Our starting design is a 78-residue helical minibinder, modelled with its second and third helices lying against an AbrB-family protein from Halobacillus that contains a looped-hinge helix DNA-binding domain.

The target sequence: MKQTQKTIDITRKSDFNMPVKWRRKLQIEDGMRVVFKVENNDIVIKPASNKTLDVMSTVGRKGLIYLPKEIRTYFEQKGLKSFHIDIEEVEKAMILTPLKE

The starting binder: MSLEERRMARRLAERISPIDEELYRDFMEDMGEALESYEEAERRGMTEKDEEYLEEYFRDIYEDYYNDYEEERRRRNQ

The two are predicted to dock like this:
């Protein structure tokens, strides 16, 4: 798993652009649906399966991904705002992990 | 995209090109998308908030690819 230097403050931004190199590695394209799962304090983002209850978003142009309000609200209530963005190539997932302070 | 940002991108592209064709292609595509976003903002009337967003967008791409280039360069030189 490659650890990146990218971070996001979910209180400042409701979206981010997935770089082309990540889109190629994760096989993510414009128009795909992705699901958001919360595992402990991590946000796991992966291509939508046929499971229907997960929070979803549609990947936009230039790899644009909006963080659903449900996800942002949940973490804001916990006081968690800043996350590292990592890639898991085997699972084809992007993982947002809270920054250690 | 500012003149200095364009110069930085060009210099990095020239460094990547001879050592990693795939990285070069991905970098040029990412920068092209960032430039397109810049042009769209200019057409709509560039605000100060747009400028801040686009500057961060450029920097994120540049730093990410610079780090990958440095890692590949060091790997090749060992």
């Amino acid at each position: 798993m490659k650890q990146t230097q990218k971070t996001i403050d979910i209180t400042r931004k409701s979206d981010f652009n997935m770089p082309v190199k990540w889109r190629r590695k994760l096989q993510i394209e414009d128009g795909m649906r992705v699901v958001f799962k919360v595992e402990n304090n991590d946000i796991v983002i992966k291509p939508a399966s046929n499971k229907t209850l997960d929070v979803m978003s549609t990947v936009g142009r230039k790899g644009l991904i909006y963080l659903p309000k449900e996800i942002r609200t949940y973490f804001e209530q916990k006081g968690l705002k800043s996350f590292h963005i990592d890639i898991e190539e085997v699972e084809k997932a992007m993982i947002l992990t809270p920054l250690k302070e | 995209m500012s003149l200095e940002e364009r110069r930085m991108a060009r210099r990095l592209a020239e460094r990547i090109s001879p050592i990693d064709e795939e990285l070069y292609r991905d970098f040029m595509e990412d920068m092209g998308e960032a430039l397109e976003s810049y042009e769209e903002a200019e057409r709509r009337g560039m605000t100060e908030k747009d400028e801040e967003y686009l500057e961060e967008y450029f920097r994120d791409i540049y730093e990410d690819y610079y780090n990958d280039y440095e890692e590949e360069r060091r790997r090749r030189n060992q």

Every structure and binding outcome here is a computational estimate, and none has been measured.

The binder presents a largely acidic face to a basic surface. On helix 2, D26, E29 and D30 surround the target's V20 and form salt bridges with its R23 or R24, while E33, E36, S37 and E40 gather around its K62. On helix 3, Y53 and Y57 meet the target's N17, and E56, D60, D64 and D68 pair with basic target residues, including K13, K6, K21 and K2. This design is our first running best.

## Design 1

D26M/E33D underperforms the start in silico, and no reliable binding pose emerges. Binder D26 had rested against the target's V20 and K21 and paired with R24, while binder E33 reached R23 and K62. Methionine adds length and removes charge, and aspartate shortens the reach, so either could be responsible.

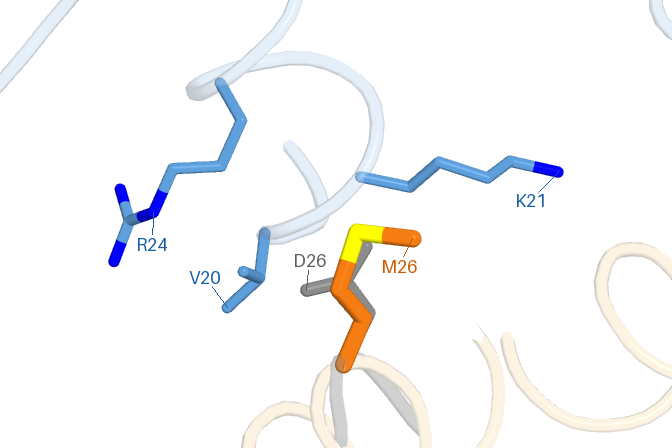
D26M beside target V20, K21 and R24, with the old side chain in gray, the new one in orange and target residues in blue. Each close-up shows one of several predicted models, with close polar atoms joined by dashes; some don't hold up in repeat predictions, and the text doesn't count them.

## Design 2

R25D/D30I has lower predicted affinity than the start, again without a dependable pose. Aspartate at binder position 25 should relieve repulsion from the target's R24. Isoleucine, however, cannot reproduce D30's hydrogen bond to the backbone of target V20 or its salt bridge with R23, which makes it the likelier culprit.

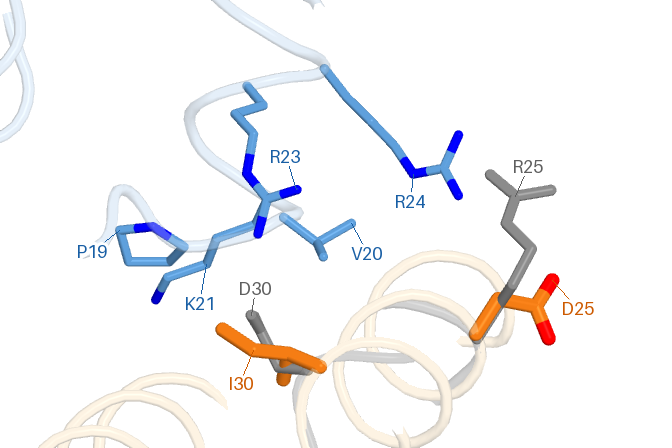
R25D/D30I, overlaid on the earlier pose, near target V20, R23 and R24.

## Design 3

R25D/D26A/E33Y/D64E outperforms the start in silico and becomes the running best. Binder D25 turns a like-charge encounter with target R24 into a salt bridge, while A26 gives up its own bridge but still touches V20 and K21. Binder Y33 trades a bridge to R23 for packing against the target's V20, R61 and K62.

The longer binder E64 keeps the salt bridge to target K21, nestles against T4, K21 and W22, and hydrogen-bonds to W22 and the Q5 backbone. Elsewhere, binder N67 gains contact with Q5, and E40 loses R61. The mutations arrive together, so none can claim the gain alone.

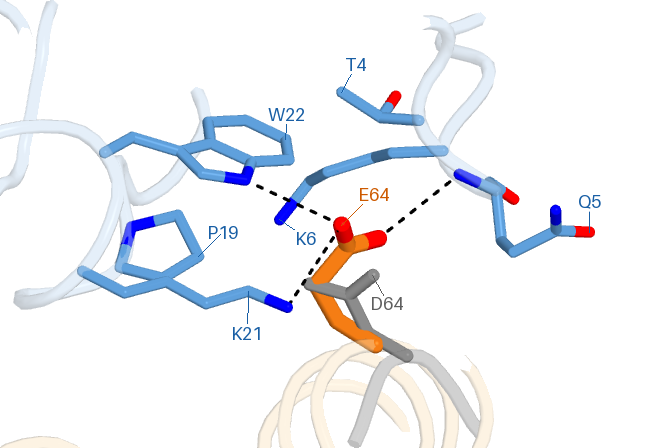
D64E among target T4, Q5, K21 and W22.

## Design 4

E29L/Y57W is predicted to be beneficial, and both mutations join the running best. Binder L29 gives up a salt bridge with target R24 but stays against V20, a natural partner for a nonpolar side chain. The larger ring of binder W57 retains contact with target N17 and also reaches K62. Better packing at either site may explain the gain.

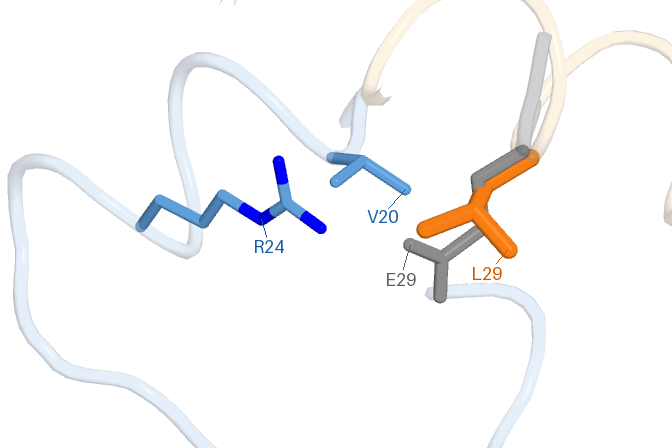
E29L next to target V20 and R24.

## Design 5

D30M/E40Q is computed to be strongly unfavorable, leaving the binder's placement uncertain. Methionine cannot supply binder D30's polar links to target R23 and the V20 backbone, and glutamine removes the charge that paired binder E40 with K62. Both losses probably matter, though we cannot separate them.

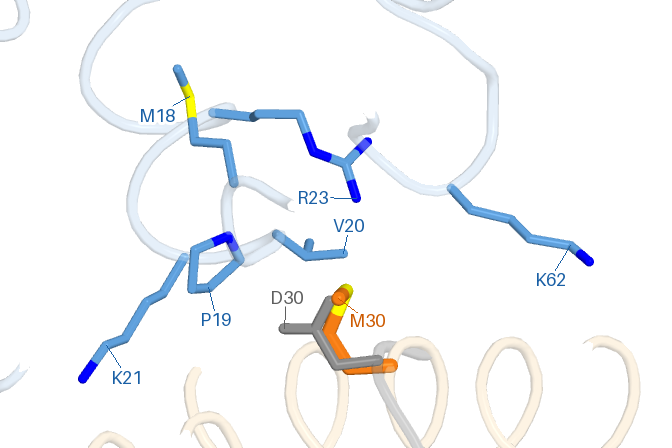
D30M, superposed on the earlier pose, near target P19, V20 and R23.

## Design 6

E40D/Y53K underperforms the running best in silico. Binder D40 still pairs with target K62, but K53 loses the tyrosine's hydrogen bond to N17 and only grazes D15. Binder D30 also loses target R23, and Y33 loses R61, suggesting that the disturbance spreads beyond the mutated positions.

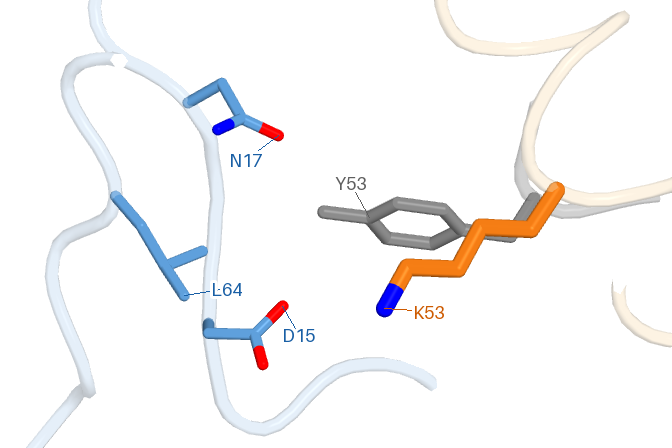
Y53K near target D15, N17 and L64.

## Design 7

With W57N/E64Q, predicted affinity is much lower, and the model finds no convincing pose. Asparagine lacks the broad ring that binder W57 laid against target N17 and K62. Glutamine preserves the length of binder E64 but drops its charge, plausibly a poor trade beside the target's K21 and the backbone of Q5 and K6.

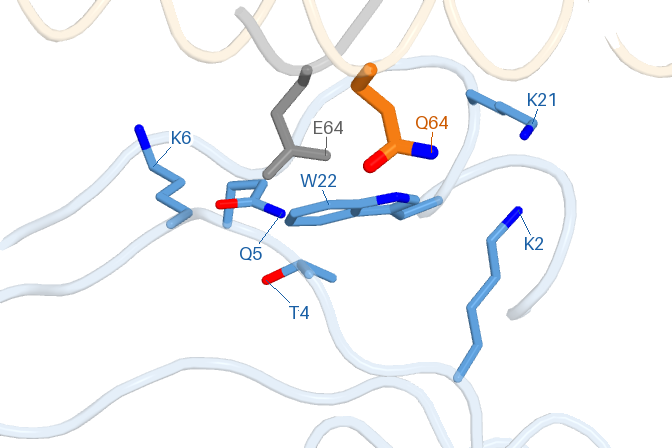
E64Q among target Q5, K6, K21 and W22.

## Design 8

Y24V/N67A is predicted to be strongly beneficial and becomes the running best. Binder position 24 has no lasting target contact before or after, and A67 stays against target Q5 while losing asparagine's hydrogen bond. The contacts do not explain so large a gain. Alanine favors helices more than asparagine does, so a steadier helix 3 is one possibility.

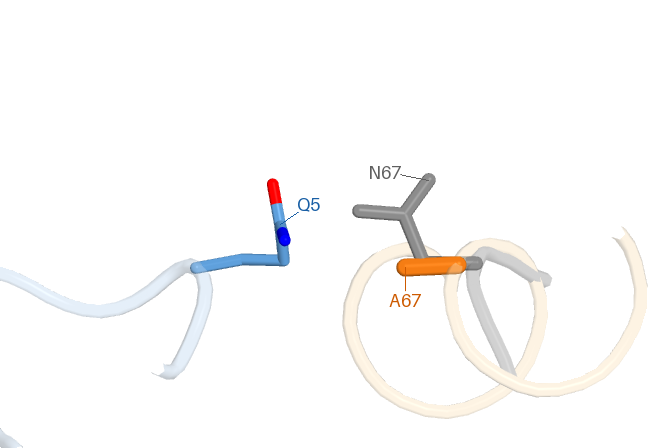
N67A beside target Q5.

## Design 9

E40A/E64K/Y65K/E71D underperforms badly in silico, with no trustworthy pose. Binder E40 had paired with target K62, and E71 with K2. Between them, E64 hydrogen-bonded to the target's Q5 backbone, and Y65 to its K21 backbone. Putting lysines at these last two sites brings positive charge to an already basic patch, a likely contributor.

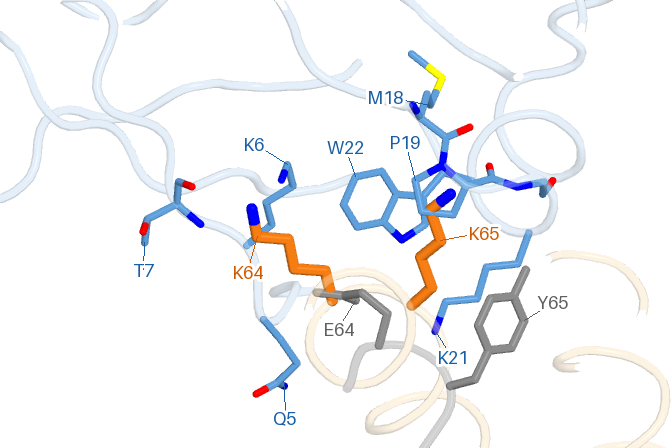
E64K/Y65K, laid over the earlier pose, near target Q5, K6, K21 and W22.

## Design 10

R11E/I19V is predicted to be neutral, so the running best stays. Binder position 11 lies in helix 1 and position 19 in the following loop, and neither engages the target consistently, with either side chain. Even a charge reversal appears tolerable here.

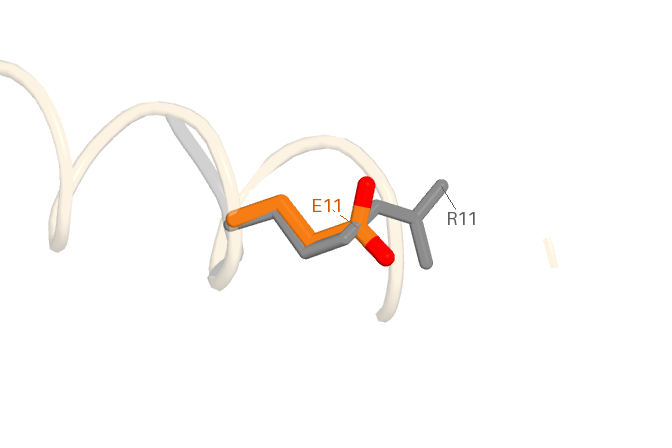
R11E, with no target residue close enough to draw.

## Design 11

For L23A/D30R/Y33F/E36Q, predicted affinity falls sharply and the pose becomes unreliable. Alanine trims binder L23, which leaned on target K21. Binder R30 puts a positive charge where aspartate paired with target R23, and Q36 cannot form salt bridges with R61 and K62. Amid these changes, we cannot judge the loss of binder Y33's hydroxyl.

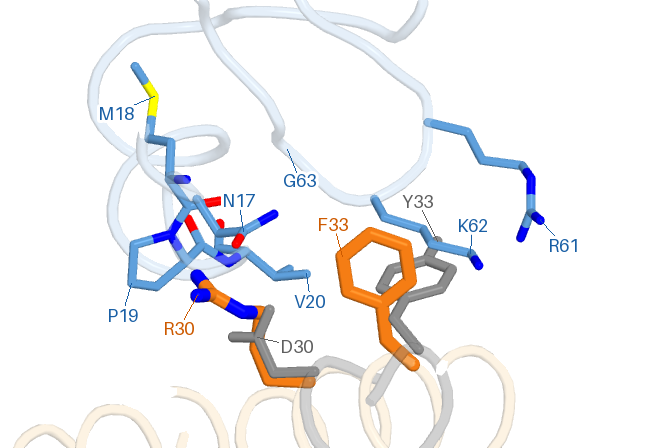
D30R/Y33F, overlaid on the earlier pose, near target P19, V20, R61 and K62.

## Design 12

L35E/Y53R/E64D/A67P is computed to be highly unfavorable, and no clear pose remains. Binder L35 had no regular target contact, but the other mutations replace Y53's hydrogen-bonding group at target N17, shorten E64's reach toward the Q5 backbone, and put proline where A67 touched Q5. Proline may also distort helix 3.

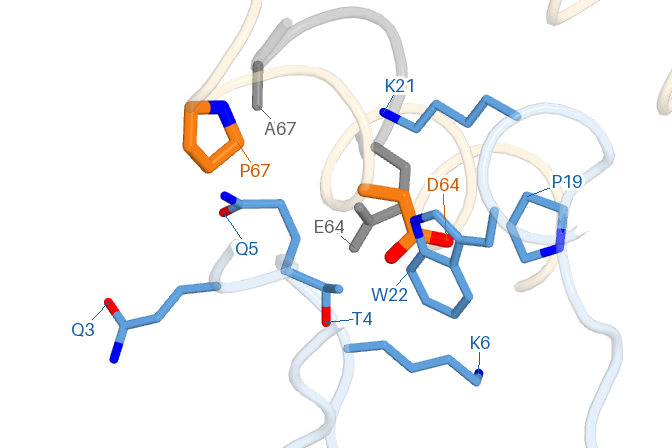
E64D/A67P, superposed on the earlier pose, near target T4, Q5, K21 and W22.

## Design 13

P18K/E21A leaves predicted affinity essentially unchanged and is not carried forward. Binder position 18 is in a loop and position 21 is early in helix 2. Neither holds a persistent contact with the target before or after, consistent with the neutral result.

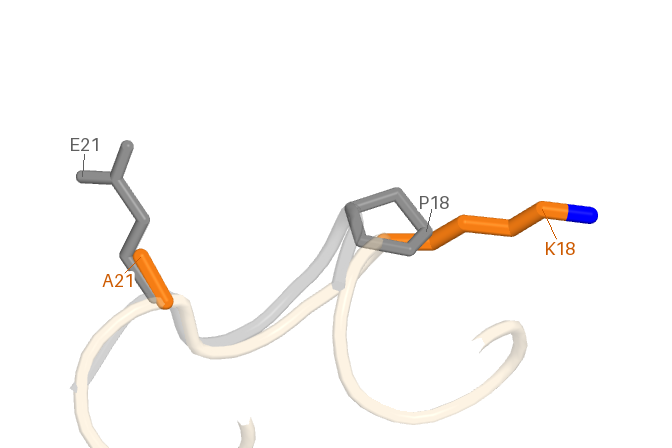
P18K/E21A, with no target residues near enough to be shown.

## Design 14

E36D/E56F/D60E/E71V is predicted to be strongly deleterious. The shorter binder D36 loses its salt bridges to target R61 and K62, scarcely brushing the latter. Binder F56 and V71 give up pairings with target K13 and K2 and gain nothing lasting, although E60 keeps the bridge to K6. Binder Y33 also loses target R61, and E64 its packing on T4 and Q5. The scattered charge pairs seem to matter collectively.

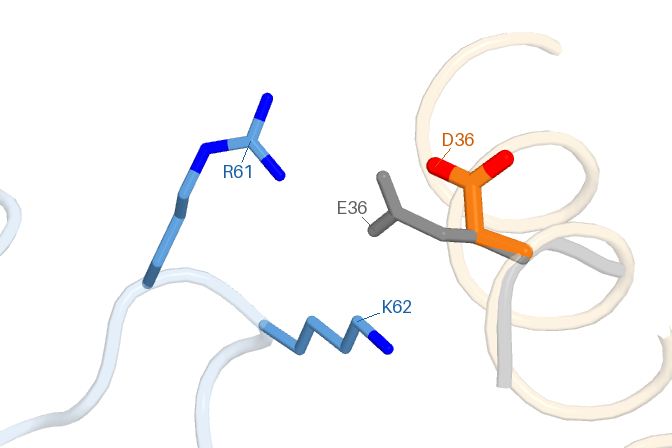
E36D beside target R61 and K62.

## Design 15

L29Q/E36Q has lower predicted affinity than the running best. Binder Q29 still touches target V20 and adds a hydrogen bond to R24, while Q36 stays against K62 but loses the salt bridges to it and R61. The new bond apparently cannot offset the loss of charge, of leucine's nonpolar surface, or both.

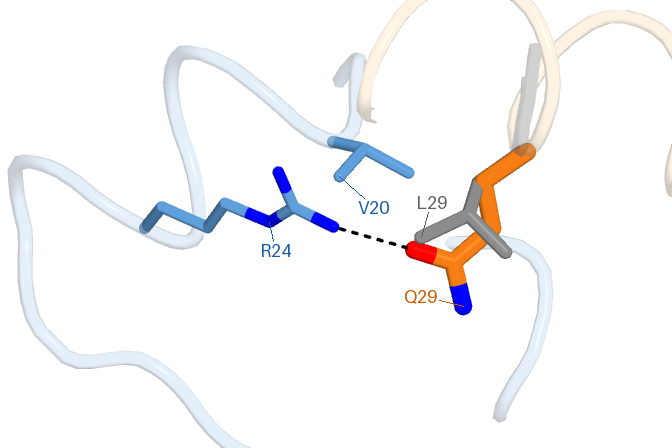
L29Q next to target V20 and R24.

## Design 16

E40H/D68Y underperforms by a wide margin in silico, and the binder has no well-defined placement. Binder E40 had paired with target K62, and D68 with K2 and K21. Neither ring offers a negative charge, so the design probably loses its grip on lysines at both ends of the site.

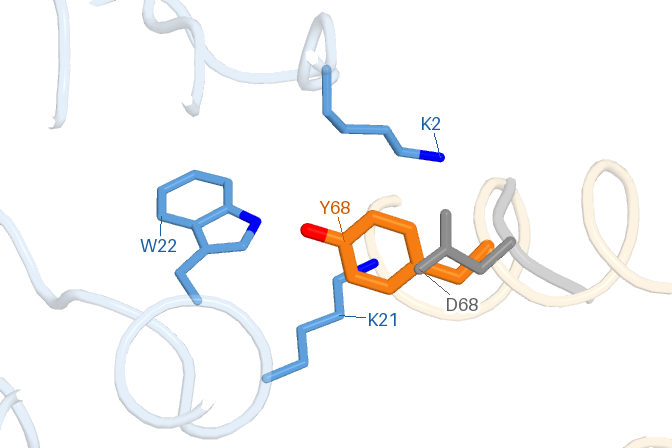
D68Y, laid over the earlier pose, near target K2, K21 and W22.

## Design 17

E22D/L23Q/L29V/E64K is computed to be very unfavorable, without a credible pose. Binder E22 only skimmed target R24, whereas L23 and L29 supplied nonpolar contact with K21 and V20. Those side chains become polar and shorter, respectively. Binder K64 again reverses a charge near the target's K6 and K21, making it a suspect.

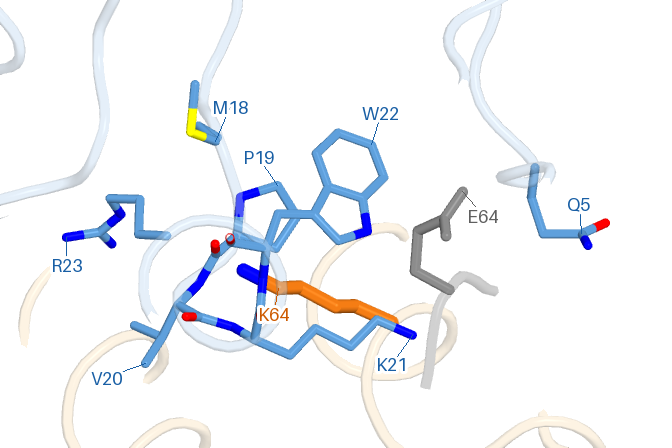
E64K, overlaid on the earlier pose, near target Q5, K21 and W22.

## Design 18

With D25E/D30K/E40Q/E64D, predicted affinity is far lower and the pose cannot be trusted. Binder E25 retains a charge suited to target R24, but K30 would face the like-charged R23, and Q40 forfeits the bridge to K62. Binder D64 returns to the starting side chain, which lacked glutamate's contacts with target T4, Q5 and W22.

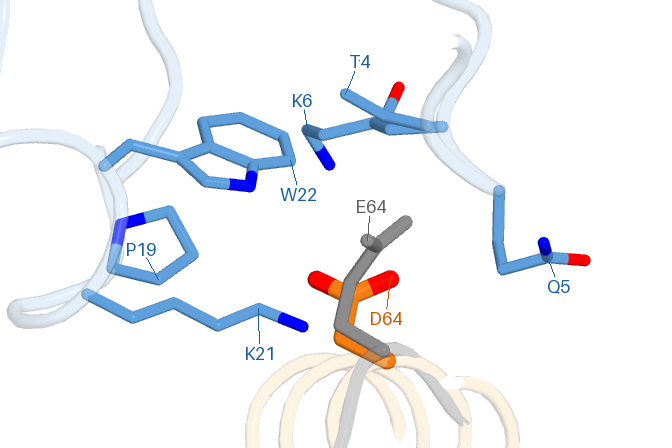
E64D, superposed on the earlier pose, among target T4, Q5, K21 and W22.

## Design 19

E56D/W57R/A67S/D68N is predicted to be severely deleterious, with no secure pose. Binder D56 has less reach toward target K13, and R57 substitutes a positive charge for the ring beside K62. Binder S67 makes the Q5 contact more polar, while N68 removes the charge that served target K2 and K21. Poorer charge matching is a plausible cause.

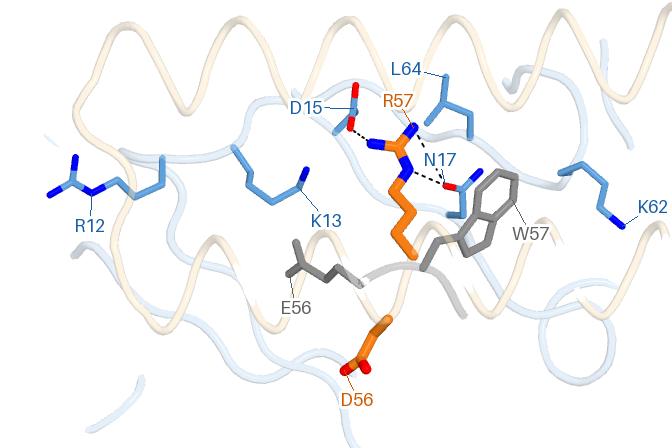
E56D/W57R near target R12, K13, N17 and K62.

## What this target wants

The overall best is design 8, which carries Y24V/R25D/D26A/E29L/E33Y/Y57W/D64E/N67A. It far outperforms the start in silico, and its interface is predicted with confidence.

Its sequence: MSLEERRMARRLAERISPIDEELVDAFMLDMGYALESYEEAERRGMTEKDEEYLEEWFRDIYEEYYADYEEERRRRNQ

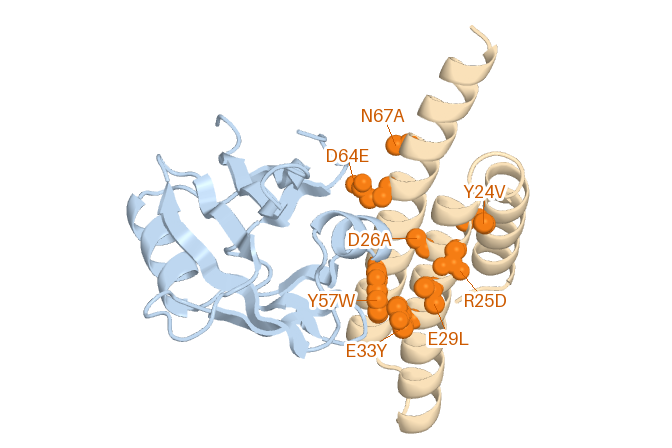
The final complex, with the target in pale blue, the binder in pale orange and side chains that differ from the start as orange spheres.

The predictions favor an acidic binder face with nonpolar and aromatic packing at selected sites, although no mutation was tried alone. On helix 2, they favor D25 opposite target R24, D30 at R23 and the V20 backbone, and E36 and E40 around K62. Binder A26 and L29 cover target V20, and Y33 spans V20, R61 and K62.

On helix 3, they favor Y53 and W57 at target N17, a full-length glutamate at position 64 to reach T4, Q5 and W22, Y65 against K21, and a small alanine at position 67. Binder E56, D60, D68 and E71 supply partners for the target's lysines. Off the interface, binder V24 belongs to a large but unexplained gain, while positions 11, 18, 19 and 21 appear tolerant.

The predictions disfavor positive charges facing the target's basic patches, proline within helix 3, and loss of the aromatic rings at binder positions 53 and 57. Acids can give way to packing at positions 26, 29 and 33, but every design that alters D30, E36, E40, E64 or D68 in the running best has lower predicted affinity.